Nanobody design against a putative transcriptional regulator from Phaeobacter italicus

Target sequence: MHHDNQAEIKDRLVDIKTVCATLARSRASIYRDIERGDFPRPTKLGHSSRWRLSDLNKIIDPDFPMAA

Starting nanobody, numbered sequentially along the chain: QVQLVESGGGLVQAGASLRLSCAASGSTGGYRVASMGWYRQAPGKQRELVAAINAGDGTTNYADSVKGRFTISRDRAKNMVYLQMNSLKPEDTAVYYCNFPLINEYTLEDSWGQGTQVTVSS

Predicted complex (target, then binder):
Amino acid sequence: MHHDNQAEIKDRLVDIKTVCATLARSRASIYRDIERGDFPRPTKLGHSSRWRLSDLNKIIDPDFPMAA
Amino acid sequence: QVQLVESGGGLVQAGASLRLSCAASGSTGGYRVASMGWYRQAPGKQRELVAAINAGDGTTNYADSVKGRFTISRDRAKNMVYLQMNSLKPEDTAVYYCNFPLINEYTLEDSWGQGTQVTVSS
Repeated sequence: MHHDNQAEIKDRLVDIKTVCATLARSRASIYRDIERGDFPRPTKLGHSSRWRLSDLNKIIDPDFPMAA
Repeated sequence: QVQLVESGGGLVQAGASLRLSCAASGSTGGYRVASMGWYRQAPGKQRELVAAINAGDGTTNYADSVKGRFTISRDRAKNMVYLQMNSLKPEDTAVYYCNFPLINEYTLEDSWGQGTQVTVSS
């Protein structure tokens, strides 16, 4: 099987729209937490801000009550 | 992996209330649940966010059209997510879906229920 390595293996970068939808948070609240040091800072891609999924995964509560 | 089952929909008149429930079961398979949300889709329209709650800190987010009328909540012990819908209007008529975004280091996926119909007659 040939993979598109950039799509599958690369730690995906997601934009602010995806971050907001995934975390159910507003843009303003995310940037406020970045200023406080409570949220990962984005990587700049030109003038776009992008976040790594691995960074987002670190801040998501691992103790959601469903069985793993 | 994660199974979501919505319930609580029905046919009601404008001004009535309904409470939707989303029962979650199964395994996240090593993914983390990022948030829990309700979306809706009316015939011929795109699916839209109604309400969502962050799985970690419990922060809520609502569509402007439902603010003040709808309340999302969760019961972590029972793996339940609820949507209390008050002051229902005909434009709230839609199939309501429960959605859990799942994330790990490399992948973002969604888990969706099959939906529950809400019909609000004038």

All structures and outcomes here were computed rather than measured, with each predicted complex judged at its interface.

Round 1, p.Ser35Tyr+p.Pro101Tyr+p.Tyr106Asn, was a large predicted loss against the starting design. Ser35 in CDR1 had hydrogen-bonded to the backbone of target Thr22, which Pro101 in CDR3 also touched, while Tyr106 was peripheral. The variant could not be placed reliably; two new rings may have crowded this patch.

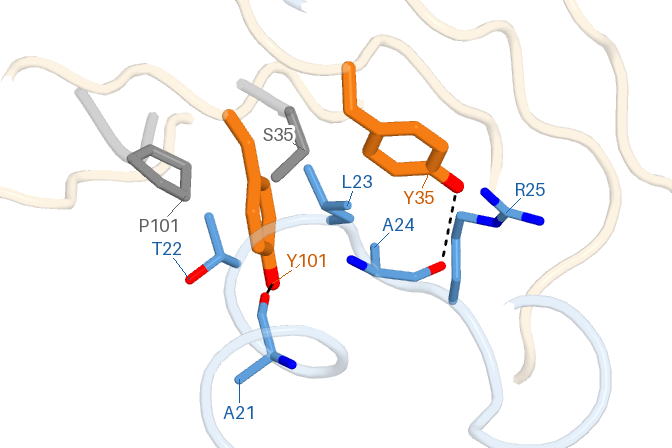
Close-up of p.Ser35Tyr+p.Pro101Tyr near target Ala21 to Arg25, with old side chains gray, new ones orange and target residues blue. Each close-up shows one of several predicted models, with close polar atoms joined by dashes; some don't hold up in repeat predictions, and the text doesn't count them.

In round 2, p.Arg32Tyr+p.Asn61Asp+p.Phe100Tyr was far inferior by the score, with no dependable pose. Arg32 in CDR1 had bonded to the backbone of target Asn57 and Ile60, a reach tyrosine may not reproduce. Phe100 in CDR3 had rested against target Phe64 and Met66, where a hydroxyl might be unwelcome.

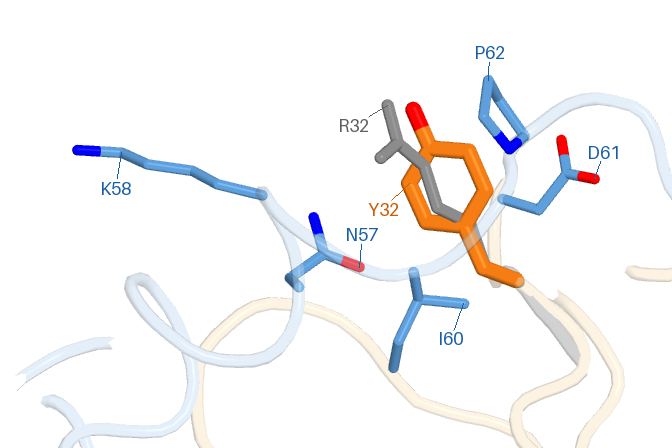
p.Arg32Tyr laid onto the earlier pose, near target Asn57, Ile60 and Pro62.

Round 3, p.Gly56Lys+p.Glu105Asp, was predicted to be beneficial and became the incumbent. In CDR2, Lys56 reached the backbone of target Ile59 and lay against target Asp61, which glycine had only grazed. In CDR3, the shorter Asp105 stayed against target Ser54 and added a hydrogen bond to target Asn57. Either could explain the gain.

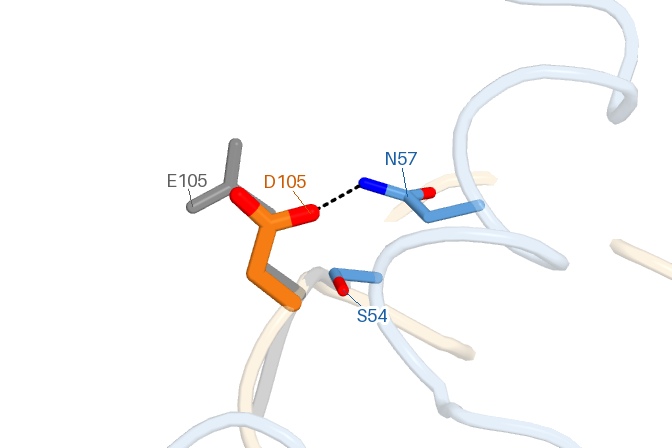
p.Glu105Asp beside target Ser54 and Asn57.

Round 4 tried p.Gly26Ile+p.Ser35Pro+p.Ile53Leu, which was much less likely to bind, by the model. No convincing complex emerged. Binder positions 26 and 53 had been marginal contacts, but proline at 35 has neither a hydroxyl nor a backbone NH, so it presumably forfeited the bond to target Thr22.

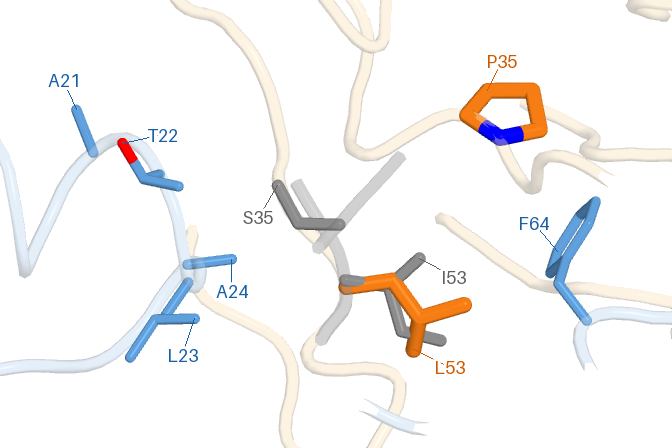
p.Ser35Pro+p.Ile53Leu laid onto the earlier pose, near target Thr22, Leu23, Ala24 and Phe64.

For round 5, p.Gly26Arg+p.Asn104Leu+p.Leu108Val was predicted to be strongly harmful and left the pose uncertain. Gly26 in CDR1 and both CDR3 residues had only brushed the target, so the contacts did not explain the result.

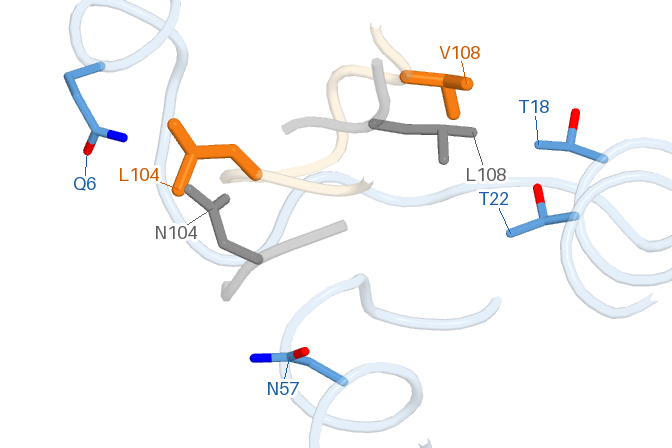
p.Asn104Leu+p.Leu108Val laid onto the earlier pose, near target Thr18, Thr22 and Asn57.

Round 6, p.Lys56Arg+p.Asp105Tyr, brought a large predicted loss and no trustworthy pose. Arginine preserved the charge in CDR2, whereas tyrosine put a bulky ring where a small acid had bonded to target Asn57, making it the likelier cause.

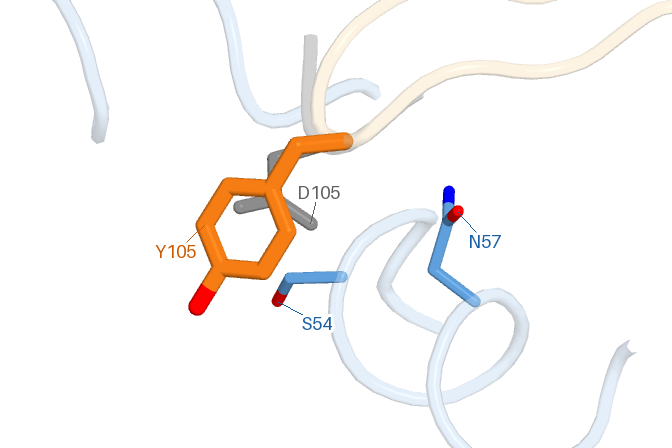
p.Asp105Tyr beside target Ser54 and Asn57.

In round 7, p.Gly26Met+p.Ala52Gly was inferior to the incumbent by the score. Met26 gained a main-chain hydrogen bond with target Ala67, but framework residue Ala24 of the binder lost its packing on target Met66. Position 52 in CDR2 remained marginal. The new bond perhaps came at the price of disturbed packing.

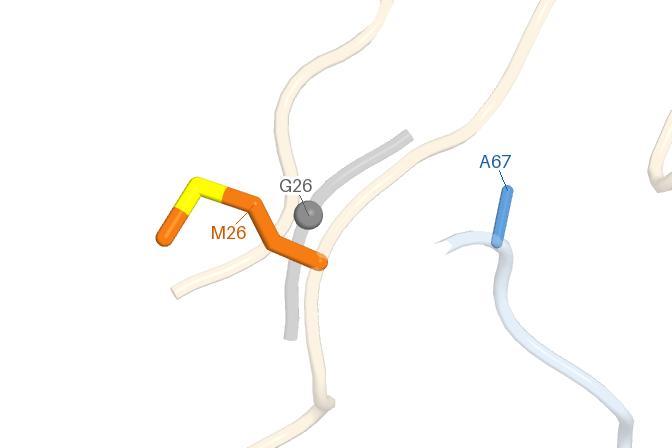
p.Gly26Met beside target Ala67.

Round 8 paired p.Asp105Tyr+p.Thr107Val in CDR3 and was predicted to be severely deleterious, without a credible pose. Thr107 had scarcely met target Leu53. A second failure with Tyr105 strengthened the suspicion that a ring fitted poorly beside target Ser54 and Asn57.

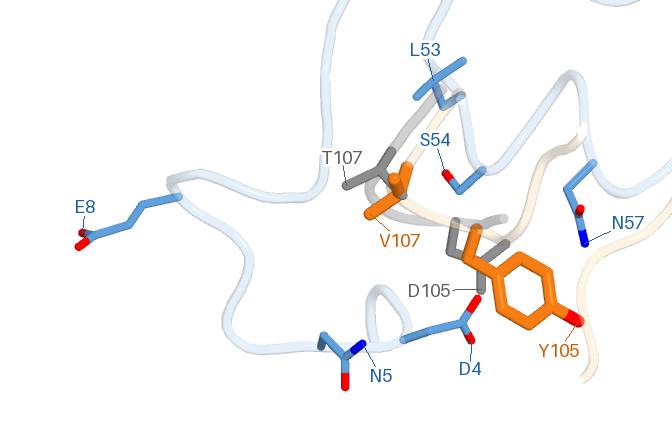
p.Asp105Tyr+p.Thr107Val near target Glu8, Leu53, Ser54 and Asn57.

Round 9, p.Tyr31Leu+p.Pro101Trp+p.Ile103Leu, was a large predicted gain, and all three mutations entered the incumbent. Trp101 covered target Ala21 as well as Thr22. Leu103 kept target Ile60 and exchanged target Leu53 for Leu56 and Asn57. Binder Ser35 gained a bond to the backbone of target Ala21, although binder Arg32 lost its bond to Ile60. Position 31 in CDR1 made no lasting contact either way, so better nonpolar coverage by CDR3 probably mattered most.

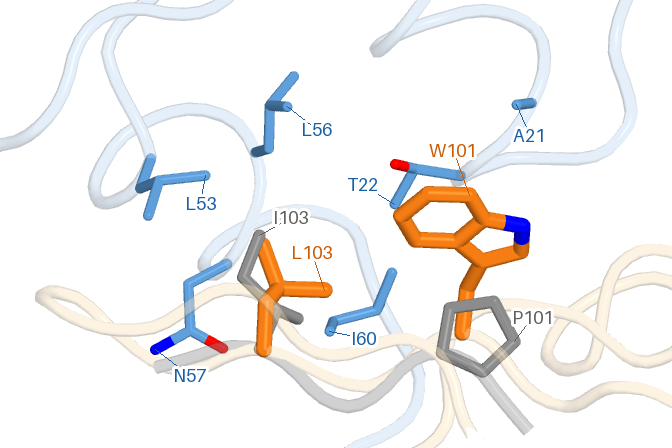
p.Pro101Trp+p.Ile103Leu among target Ala21, Thr22, Leu56, Asn57 and Ile60.

With p.Thr28Pro+p.Asn54Asp, round 10 was less likely to bind, by the model. Pro28 in CDR1 still touched target Met66 but lost the main-chain bond with target Ala67, plausibly because proline lacks an NH. Asp54 in CDR2 gave up asparagine's bond to the backbone of target Leu23. Framework Arg76 also lost a salt bridge with target Asp61.

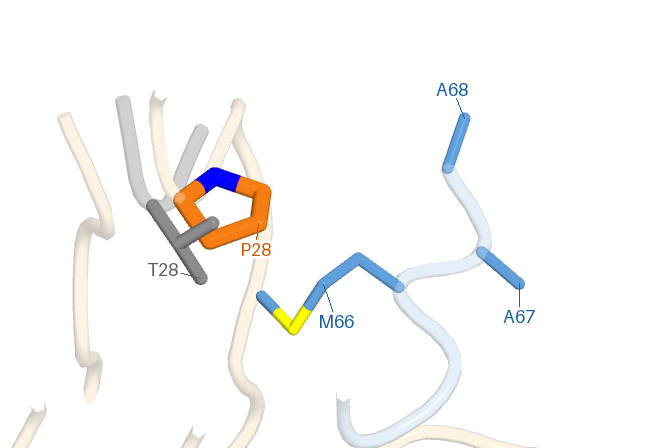
p.Thr28Pro beside target Met66, Ala67 and Ala68.

Round 11, p.Arg32Asn+p.Thr107Asn+p.Leu108Asp, was far inferior by the score and could not be positioned with confidence. Asparagine was probably too short to replace Arg32 along target Asn57, Ile60 and Pro62. Asp108 introduced a charge where leucine had packed against target Thr22 and Leu53.

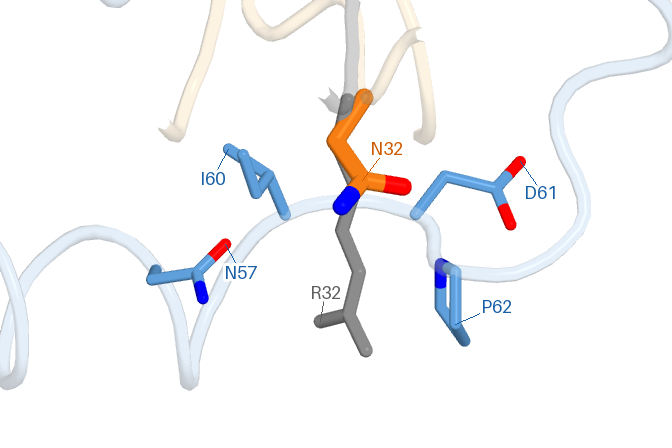
p.Arg32Asn laid onto the earlier pose, near target Asn57, Ile60 and Pro62.

In round 12, p.Lys56Gly+p.Trp101Asn was predicted to be harmful. Gly56 surrendered lysine's packing on target Ile60 and Asp61. Asn101 bonded to the backbone of target Ala21 but no longer packed against it. Binder Arg32 gained hydrogen bonds, which apparently did not make up for removing two large side chains.

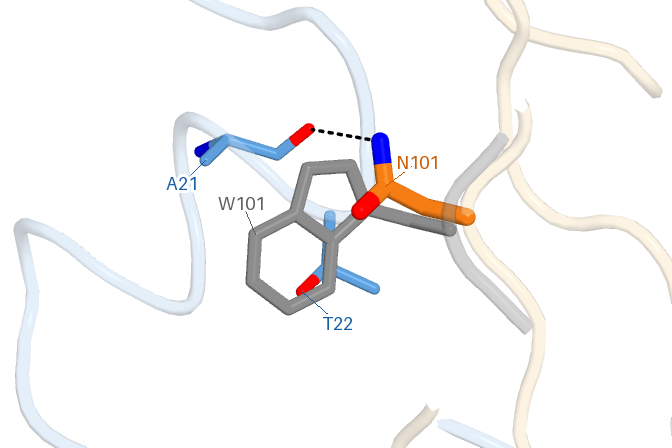
p.Trp101Asn beside target Ala21 and Thr22.

Round 13 combined p.Gly26Arg+p.Ser35Gly+p.Asp105Ser, for a large predicted loss. Ser105 kept aspartate's contacts. Gly35 held target Thr22 through the main chain but lost target Ala21 and Leu23. Arg26 settled against target Met66 as framework Val2 left it. The CDR1 mutations therefore seemed the likelier causes.

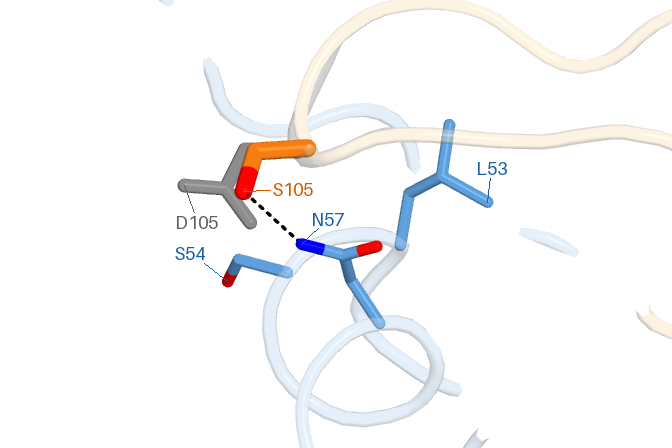
p.Asp105Ser near target Leu53, Ser54 and Asn57.

Round 14, p.Met36Ala+p.Asn54Asp+p.Leu108Ile, was superior by the score and became the incumbent. Asp54 traded the backbone bond to target Leu23 for a salt bridge with target Arg25, which it had not formed in round 10. Ala36 in CDR1 still touched target Phe64, and the smaller side chain may have let neighbors shift: binder Ile53 now met Phe64, and binder Val33 met target Pro65. Ile108 kept target Leu53 but released Thr22.

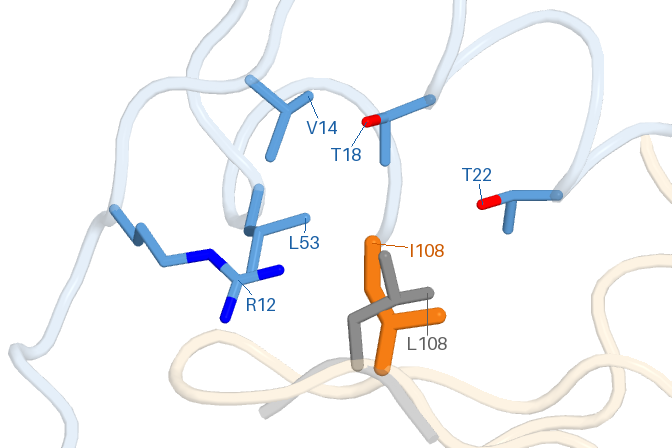
p.Leu108Ile near target Thr18, Thr22 and Leu53.

In round 15, p.Ala34Phe+p.Ser35Gly+p.Asn61Asp was predicted to be highly deleterious, and no reliable pose formed. Phe34 may have overfilled the space near target Thr22, Leu23 and Ile60, while Gly35 removed serine's hydroxyl. In CDR2, Asp61 lacked the amide with which asparagine had probably bonded to the backbone of target Ala24.

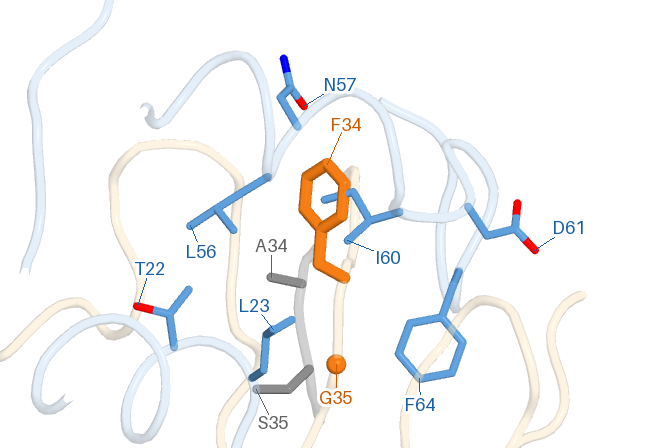
p.Ala34Phe+p.Ser35Gly laid onto the earlier pose, near target Thr22, Leu23 and Ile60.

Round 16 applied the reversions p.Asp54Asn+p.Trp101Pro and was much less likely to bind, by the model. Asn54 regained its bond to target Leu23 but lost the salt bridge with target Arg25. Pro101 touched only target Thr22, giving up tryptophan's packing and backbone bond at target Ala21. The two effects could not be separated.

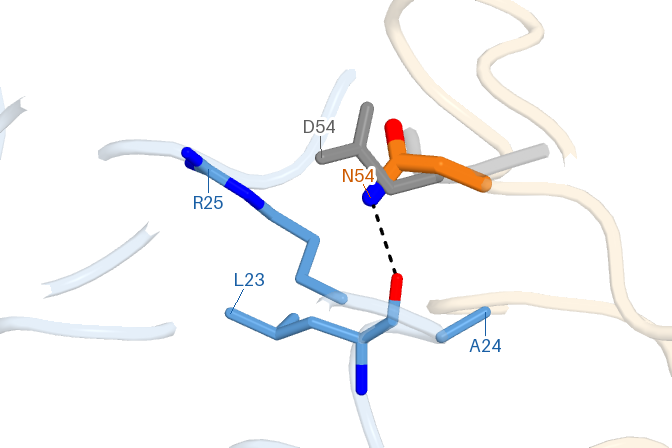
p.Asp54Asn beside target Leu23, Ala24 and Arg25.

The round 14 design was the best overall, far superior to the start by the score and with a confidently predicted interface. It carried p.Tyr31Leu+p.Met36Ala+p.Asn54Asp+p.Gly56Lys+p.Pro101Trp+p.Ile103Leu+p.Glu105Asp+p.Leu108Ile.

Final sequence: QVQLVESGGGLVQAGASLRLSCAASGSTGGLRVASAGWYRQAPGKQRELVAAIDAKDGTTNYADSVKGRFTISRDRAKNMVYLQMNSLKPEDTAVYYCNFWLLNDYTIEDSWGQGTQVTVSS

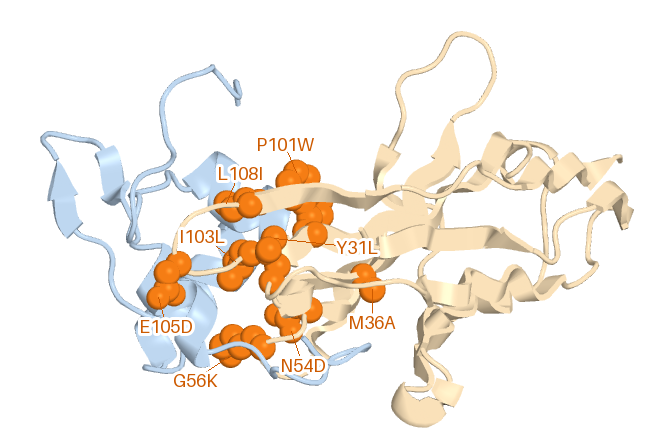
The whole final complex, with the target pale blue, the binder pale orange and side chains that differ from the start as orange spheres.

Mutations were always tested in groups, so preferences at single positions remained inferences. Along target Ala21 to Arg25, the predictions favored a small hydrogen-bonding serine at binder position 35, a broad tryptophan at 101, and aspartate at 54 provided it reached Arg25. Along target Leu53 to Ile60, they favored a long backbone-bonding arginine at binder position 32, aliphatic side chains at 103 and 108, and a short polar residue at 105. Binder Lys56 ended in a salt bridge with target Asp33, while binder Val33, Ala36, Ile53 and Phe100 gave nonpolar cover to target Phe64 to Met66.

The predictions disfavored every design that replaced binder Gly26, Arg32 or Ser35, or swapped Trp101 for something smaller. Proline at binder position 28, phenylalanine at 34, tyrosine at 105 and aspartate at 61 or 108 also appeared only in predicted losses.